Design review of an antibody Fv against the inhibitor I9 domain of subtilisin-like protease 3

The starting design was an antibody Fv set against a helix and a neighbouring strand of the inhibitor I9 domain of subtilisin-like protease 3 from Arthroderma benhamiae. Every structure and outcome here came from computer prediction, with no binding experiment behind it. Residues are numbered sequentially along each chain.

Target sequence: SYIVVMKDGVTAEDFDSHISSVAATHSLNKAKRGSETVGHKDSFNINGWRAYNGHFDEATIESILKDDKVNYVEHDRVVKLA

Starting design: VH: QVQLQESGPGLVAPSQSLSITCTVSGFSLTDYYVNWVRQPPGKGLEWLGMIDYDGDTYYNSALKSRLSISKDNSKSQVFLKMNSLHTDDTARYYCARKSLLILNYWGQGTTLTVSS VL: DIVLTQSPASLSASVGETVTITCRASGNAYKLLAWYQQKQGKSPQLLVYYINRLADGVPSRFSGSGSGTQYSLKINSLQPEDFGSYYCQHSELSSATFGGGTKLEIK

Predicted starting complex, target first:
Amino acid sequence: SYIVVMKDGVTAEDFDSHISSVAATHSLNKAKRGSETVGHKDSFNINGWRAYNGHFDEATIESILKDDKVNYVEHDRVVKLA
Amino acid sequence: QVQLQESGPGLVAPSQSLSITCTVSGFSLTDYYVNWVRQPPGKGLEWLGMIDYDGDTYYNSALKSRLSISKDNSKSQVFLKMNSLHTDDTARYYCARKSLLILNYWGQGTTLTVSS
Amino acid sequence: DIVLTQSPASLSASVGETVTITCRASGNAYKLLAWYQQKQGKSPQLLVYYINRLADGVPSRFSGSGSGTQYSLKINSLQPEDFGSYYCQHSELSSATFGGGTKLEIK
């Protein structure tokens, strides 16, 4: 599972458009093992900070990172108490 | 902890074949790509190829005819084979885990010397 | 595939100086540009990823920048532990490419 963080200043419209594009790309990527991969899962919007998580293959991650509205992608890792 | 460790023959004669094993721990080969990179003495890093989580392989086009990468998921091992060795193949060989299009974990490397 | 041309090939600088290493890509590298540091006798280590994000534990005196085909690594206030070799790297789904490297020597 991965978290995708958008650049500062990305609007709600741009965010929704990006997620729709990712969903389309995810649907077209046939190389992914495990066709039950969900893709986009949850969206977050906290005072203009916009991010989403999901299960994506590397082909989809490459497409996400090529979108100029994306800041970065990280593993959606378990946060340890500390 | 994510770890990668290379092992190989050390010294090989020209025209022979190289086989290097990358043994990984702390992650599954079904979840990550593994890349091979070499570095001749005193020179820069050269990407050799990679194997994805489904077992598909991709190679440096200049070396593709001599390279073969494979893996055994159950043994947590990735294999690099190179045929028709020449002295220019003398280098330190590394395996590295690729995630999110980044090589974020590297092995220590193993030195191959190609000499008569 | 993208070819990376890194300059300079070698660089001598004094402790406390600011240095900049450049990496030119033969095509648009997007965000898929990383920098690695390799100290003498050691494996390469990730320094910067996605152009300008510092890897864990990397001091803030390092910074990356660039877009399109032009990228830079800047080291402010150079320290003795910073000498070694630096490589830019572009990675796509089915390929990867390293720049030729920059050897940074302390005067």

Heavy-chain CDR-H3 lay between the target's helix (E58 to K66) and strand (N71 to H75), with L100 touching both. The light-chain loops followed the helix past target E62, L65 and K66 and reached across to Y72 and V73. Two pairs of like charges sat close together: light-chain K31 with target K7, and light-chain E92 with target E62. Each mutant was compared with the parent, the best design up to that point.

1. Heavy-chain L100->A shortened a CDR-H3 leucine that lay against target Y2, I61, V73, E74 and H75 and made a backbone hydrogen bond to E58. The swap was predicted to be neutral and was not kept. Alanine retained the backbone bond and the contact with Y2, while heavy-chain D52 and D54 formed salt bridges with target R33 and heavy-chain L101 added a backbone bond to E58. These gains may have offset the lost packing.

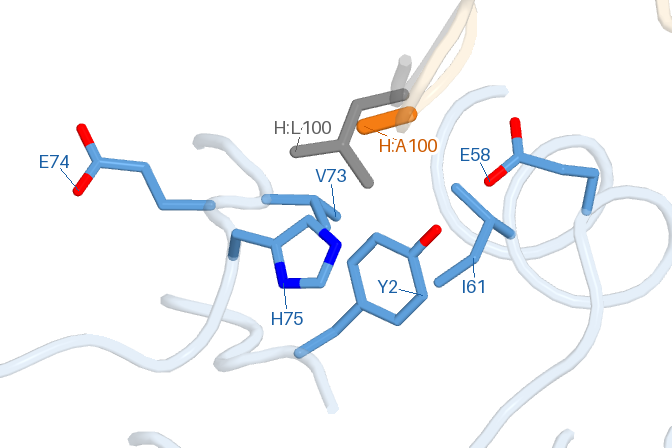
Heavy-chain L100->A is shown with target Y2, E58, I61, V73, E74 and H75, with the old side chain in gray, the new one in orange and target residues in blue. In every panel, a dashed line is a polar contact in that particular model; only those that persist from model to model count as bonds in the text.

2. Light-chain Y49->N replaced a framework tyrosine that hydrogen-bonded to target E74. This mutant was predicted to bind worse, so the parent stayed. Asparagine made no stable contact, and heavy-chain L100 lost touch with target I61. The shorter side chain probably could not reach the strand.

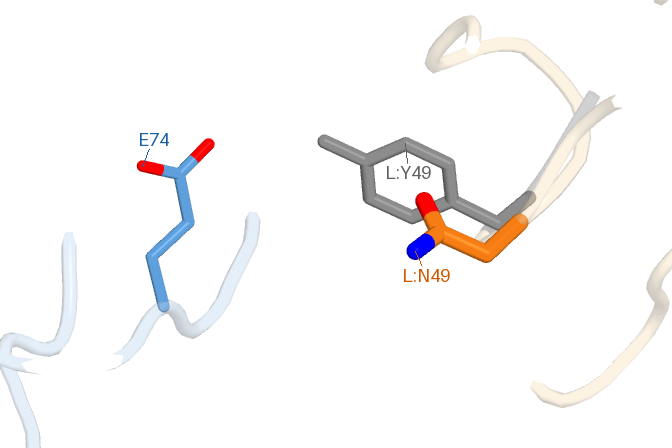
Light-chain Y49->N is shown with target E74.

3. Heavy-chain D54->Y changed a CDR-H2 aspartate that only grazed target K32. It was predicted to strengthen binding, and the mutant became the parent. The tyrosine rested on target R33, heavy-chain Y53 settled against D57, and heavy-chain L101 gained a backbone bond to E58. An aromatic ring offers a broad surface to arginine's long, flat-ended side chain, which plausibly explained the gain.

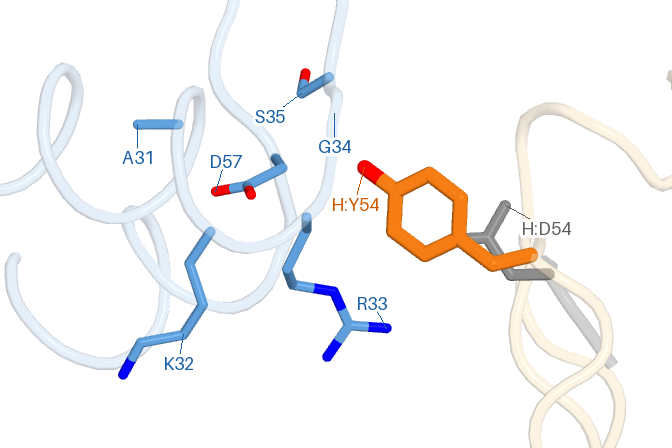
Heavy-chain D54->Y is shown with target A31, K32, R33, G34, S35 and D57.

4. Light-chain K31->E and R53->Y were made together. In CDR-L1, K31 had sat near target K7, lain against L65 and N71 and bonded to the backbone of V70; in CDR-L2, R53 had rested on target Y72. The pair was predicted to weaken binding severely and was dropped. No reliable pose emerged, so there were no new contacts to explain the loss or assign it to either swap. Reversing the charge beside K7 was not enough to make this combination work in the model.

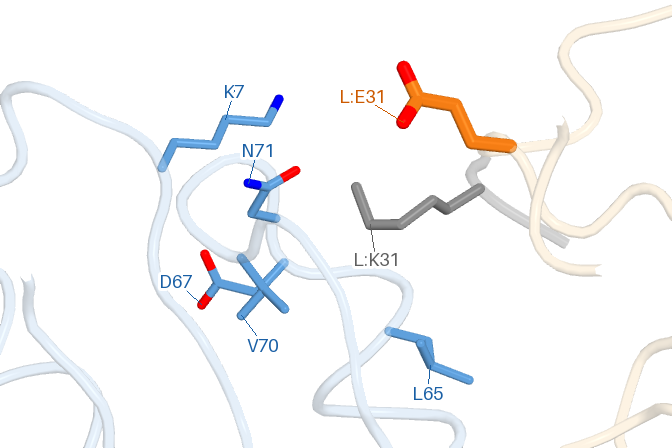
Light-chain K31->E is shown with target K7, L65, D67, V70 and N71.

5. Heavy-chain S99->R came with light-chain Y50->Q. The serine had hydrogen-bonded to target H75, and the tyrosine had covered L65, Y72 and V73. The mutant was predicted to bind better, and both swaps were carried forward. R99 bonded to target Y2 and leaned on H75, while Q50 kept L65 and V73 and bonded to the V73 backbone. Light-chain R53 and D56 gained salt bridges to target E74 and R77, respectively, and light-chain K31 moved its hydrogen bond from the backbone of V70 to that of N71. The added polar contacts may have outweighed some lost packing by heavy-chain L100 and L101, though neither swap could be credited alone.

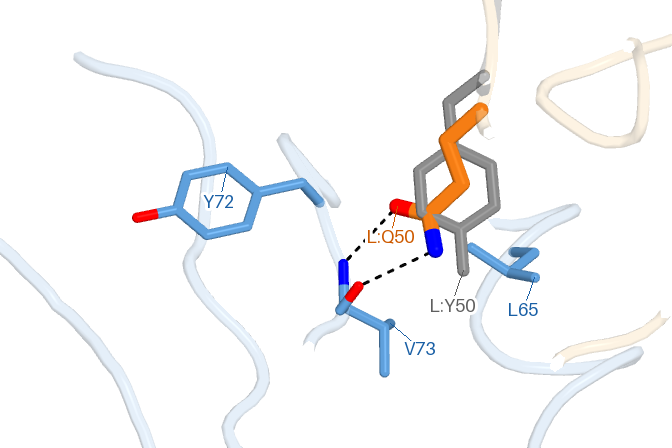
Light-chain Y50->Q is shown with target L65, Y72 and V73.

6. Heavy-chain R99->W and L100->G altered adjacent CDR-H3 residues. R99 had bonded to target Y2 and touched H75, while L100 had lain on Y2 and V73 with its backbone bonded to E58. Together they were predicted to be deleterious, and neither was kept. Tryptophan preserved the Y2 bond and spread over Y2, E74 and H75, but glycine retained only the backbone bond. Lost packing or a looser loop could have been responsible, as could the bulk of the ring.

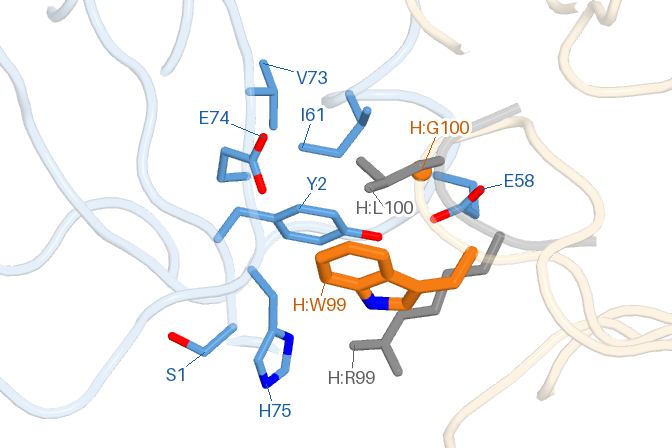
Heavy-chain L100->G and R99->W are shown with target S1, Y2, E58, I61, V73, E74 and H75.

7. Heavy-chain Y54->D removed the ring lying on target K32 and R33, while light-chain S94->Y enlarged a CDR-L3 residue with no lasting contact. Predicted binding was about the same, and the parent stood. D54 only brushed R33, and heavy-chain Y53 lost its bond to the backbone of target E58, but light-chain Y94 hydrogen-bonded to R33. Since aspartate at 54 had done worse than tyrosine in mutant 3, the new light-chain contact may have compensated.

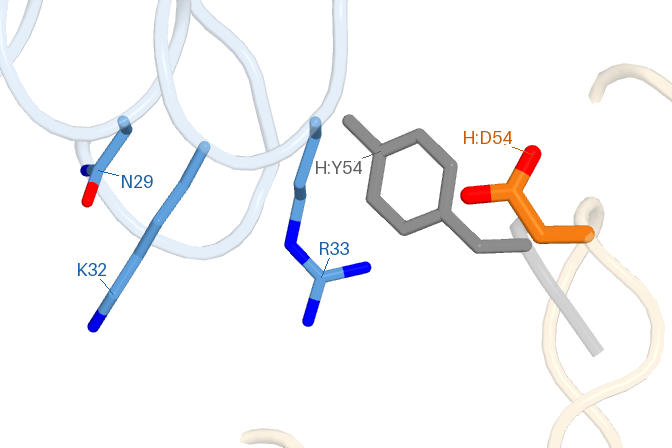
Heavy-chain Y54->D is shown with target N29, K32 and R33.

8. Heavy-chain R99->T put a small polar residue in place of the arginine that bonded to target Y2 and touched H75. The swap was predicted to be harmless, but brought no gain and was left out. Threonine still lay against H75 without the Y2 bond, suggesting that neither that bond nor the positive charge was essential.

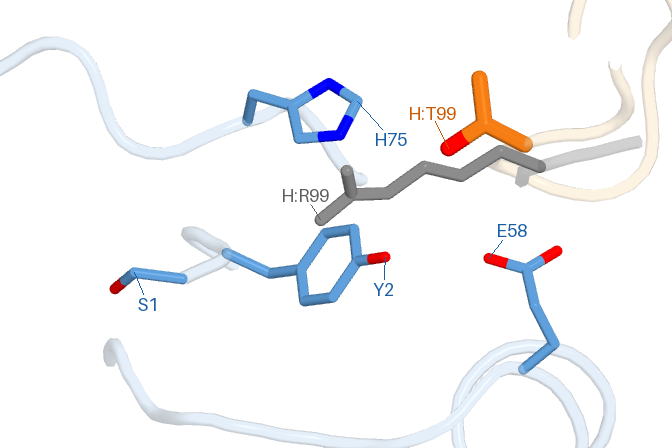
Heavy-chain R99->T is shown with target S1, Y2, E58 and H75.

9. This mutant combined heavy-chain D56->E and R99->F with light-chain R53->M. D56 had scarcely reached target K32, R99 had engaged Y2 and H75, and R53 had rested on Y72 with a salt bridge to E74. The set was predicted to be harmful and was discarded. E56 found no stable partner, F99 lay on Y2 and H75 without a hydrogen bond, and M53 kept only Y72. The bridge from light-chain D56 to target R77 also disappeared. Losing several polar contacts at once may have been the cost.

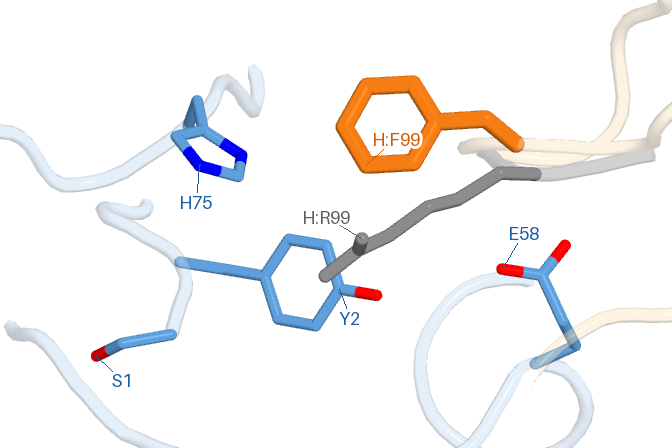
Heavy-chain R99->F is shown with target S1, Y2, E58 and H75.

10. Light-chain E92->P replaced a CDR-L3 glutamate that sat near target E62 and formed a salt bridge with K66. The predicted effect was neutral, leaving the parent in place. Proline made only a glancing contact with E62, and light-chain L32 came away from K66. Relief of the repulsion probably balanced the lost attraction and packing.

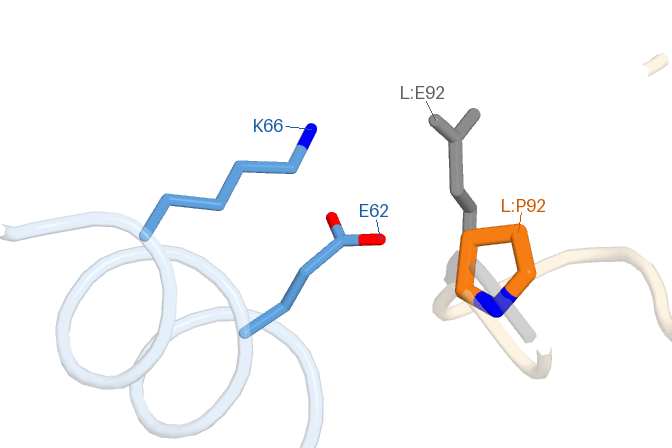
Light-chain E92->P is shown with target E62 and K66.

11. Heavy-chain D31->A and Y54->W were joined by light-chain Y49->D. D31, in CDR-H1, had no persistent contact, Y54 lay on target K32 and R33, and Y49 by now only skimmed V73 and E74. The combination was predicted to weaken binding and was not adopted. W54 still rested on R33, while A31 and D49 made no stable contacts. Heavy-chain D52 gained a bridge to R33, and light-chain Q50 reached target Y72. The contacts did not explain the decline well. Y49->D was a plausible suspect, since it brought an acid near target E74 and shortening this tyrosine had also been unfavorable in mutant 2.

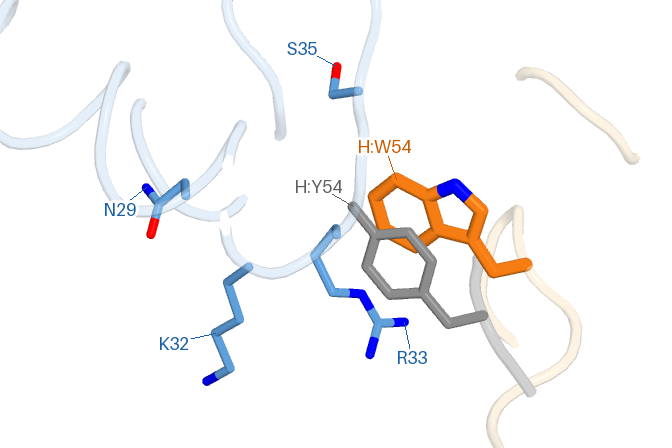
Heavy-chain Y54->W is shown with target N29, K32, R33 and S35.

12. Heavy-chain T30->I and L100->I accompanied light-chain K31->T. T30, in CDR-H1, had no regular target partner, and L100 touched target Y2 and V73 and bonded through its backbone to E58. K31 lay along target L65 and N71 and bonded to the N71 backbone. Worse binding was predicted, so the parent was retained. I30 stayed clear of the target, and I100 kept leucine's contacts while adding E74 and H75. T31 bonded to the backbone of L65 but lost N71. The missing reach of lysine may have mattered, though isoleucine's different branching could also have contributed.

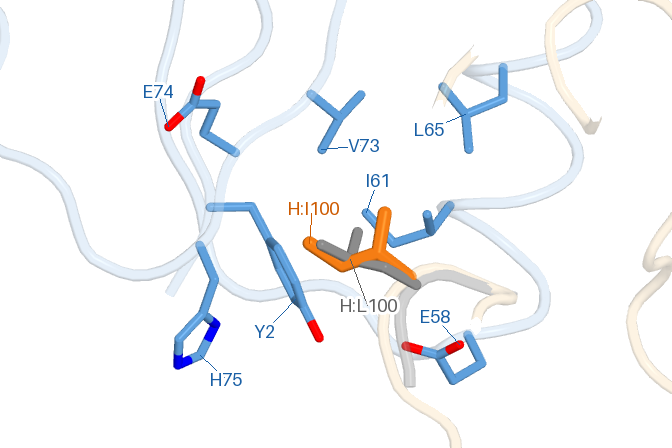
Heavy-chain L100->I is shown with target Y2, E58, I61, L65, V73, E74 and H75.

13. Heavy-chain Y53->R and Y54->W were paired with light-chain R53->M. Y53, in CDR-H2, had touched target D57 and bonded to the E58 backbone, Y54 had covered K32 and R33, and light-chain R53 had engaged Y72 and E74. The three were predicted to be neutral overall and were not carried forward. The new heavy-chain arginine formed a salt bridge with target E36, W54 stayed on R33, and light-chain M53 lay against Y72 and E74. One salt bridge may have substituted for another. The result also suggested that Y54->W and R53->M need not have caused the declines in mutants 11 and 9.

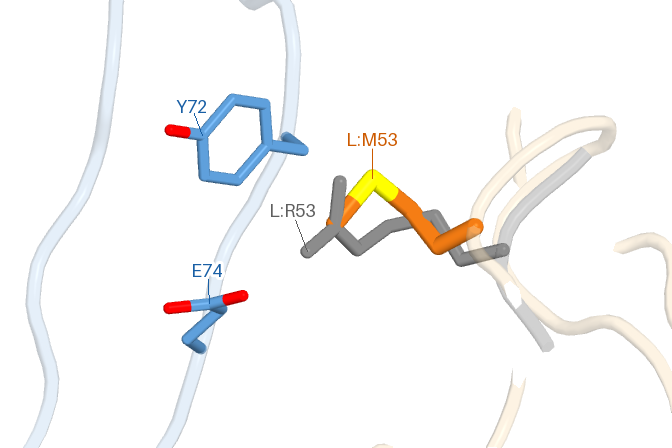
Light-chain R53->M is shown with target Y72 and E74.

14. Heavy-chain L100->I was tried with light-chain K31->S. As before, L100 had contacted target Y2, V73 and E58, and K31 had spanned L65 and N71. This mutant was predicted to bind worse and was set aside. I100 again added E74 and H75, and heavy-chain D52 bridged to target R33, but S31 touched only L65. As in mutant 12, a short residue at light-chain 31 lost N71, making it the likelier cause. However, both mutants also carried I100, so the effects could not be separated.

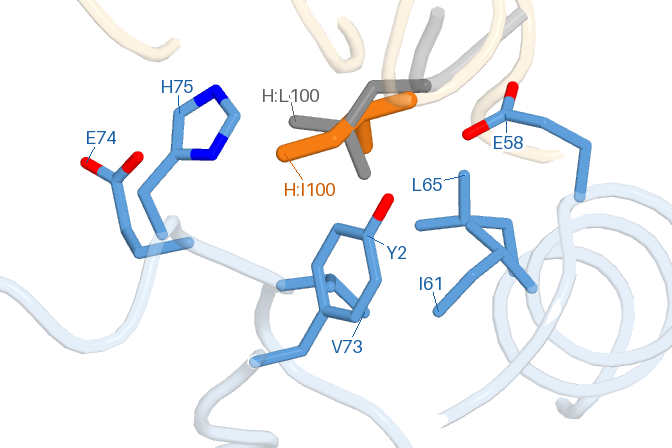
Heavy-chain L100->I is shown with target Y2, E58, I61, L65, V73, E74 and H75.

15. Heavy-chain Y54->F removed the hydroxyl from the ring lying on target K32 and R33. No real change in binding was predicted, and tyrosine stayed. Phenylalanine kept both contacts, while heavy-chain Y53 traded its bond to the target E58 backbone for one to R33. The ring, rather than its hydroxyl, appeared to be the useful part.

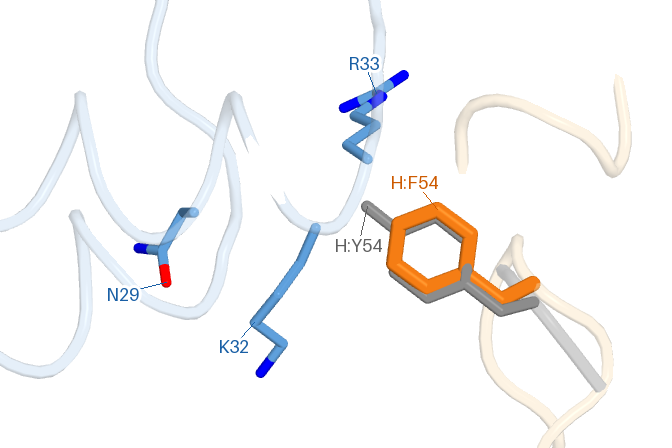
Heavy-chain Y54->F is shown with target N29, K32 and R33.

16. Heavy-chain Y53->E and R99->E and light-chain L93->D introduced three acids. Y53 had contacted target D57 and the E58 backbone, and R99 had contacted Y2 and H75. L93, in CDR-L3, had lain on target E58 and A59 with a backbone bond to E62. The set was predicted to be beneficial and became the new parent. E99 hydrogen-bonded to both Y2 and H75, D93 preserved leucine's contacts, and E53 had no steady partner. Heavy-chain L100 regained target I61, and light-chain E92 packed against E62. Glutamate's ability to accept bonds from both the tyrosine and the histidine offered a likely explanation, but no mutant isolated it.

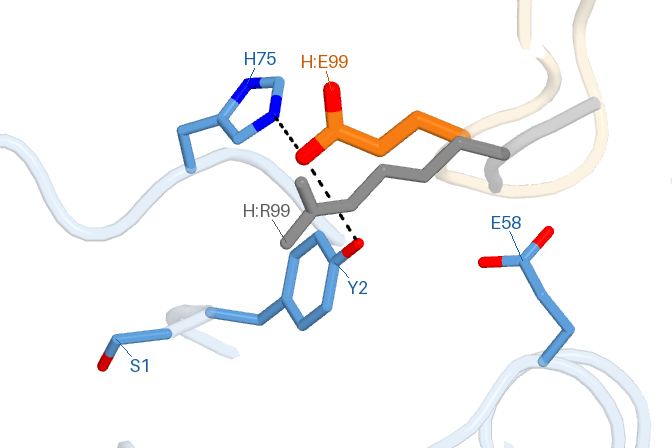
Heavy-chain R99->E is shown with target S1, Y2, E58 and H75.

17. Light-chain Y30->W enlarged a CDR-L1 ring that rested on target K66. The swap was predicted to be neutral and was not kept. Tryptophan lay on the same lysine and found no further partner, so its extra surface apparently added little.

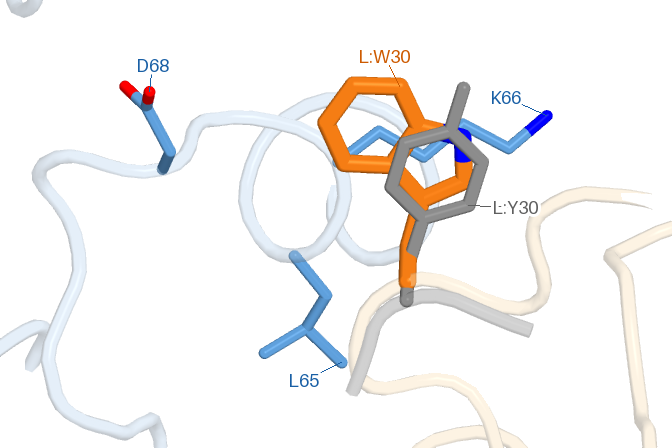
Light-chain Y30->W is shown with target L65, K66 and D68.

Mutant 16 was the best design overall, with a confidently modelled interface and far stronger predicted binding than the start. It differed from the start by heavy-chain Y53->E, D54->Y and S99->E and light-chain Y50->Q and L93->D.

Final design: VH: QVQLQESGPGLVAPSQSLSITCTVSGFSLTDYYVNWVRQPPGKGLEWLGMIDEYGDTYYNSALKSRLSISKDNSKSQVFLKMNSLHTDDTARYYCARKELLILNYWGQGTTLTVSS VL: DIVLTQSPASLSASVGETVTITCRASGNAYKLLAWYQQKQGKSPQLLVYQINRLADGVPSRFSGSGSGTQYSLKINSLQPEDFGSYYCQHSEDSSATFGGGTKLEIK

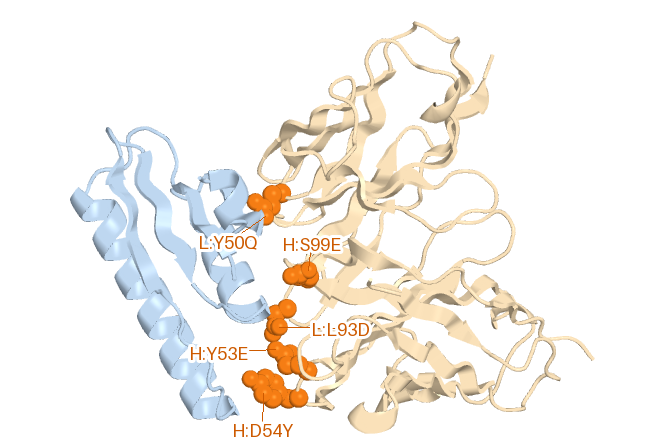
The whole final complex is shown with the target in pale blue, the binder in pale orange and the side chains that differ from the start as orange spheres.

For this target, the predictions favored an aromatic ring at heavy-chain 54 against target R33, with tyrosine and phenylalanine doing equally well. In the final model, heavy-chain D52 and D56 also formed salt bridges with that arginine. At heavy-chain 99 they favored a polar residue facing target Y2 and H75, with glutamate in the best combination. Heavy-chain L100 and L101 supplied nonpolar packing between helix and strand and backbone bonds to target E58, although alanine was tolerated at 100.

On the light chain, the favored design had a ring at 30 on target K66, a long lysine at 31 along L65 and N71, and leucine at 32 against L65 and K66. Q50 bonded to the target V73 backbone, R53 and D56 paired with target E74 and R77, and the backbone of 93 bonded to target E62.

The predictions argued against shortening light-chain Y49. Less certainly, because those swaps never came alone, they argued against replacing light-chain K31, putting an aromatic residue at heavy-chain 99, or putting glycine or isoleucine at heavy-chain 100. They also gave no reason to remove like charges on sight, since light-chain K31 and E92 both remained beside theirs in the best design.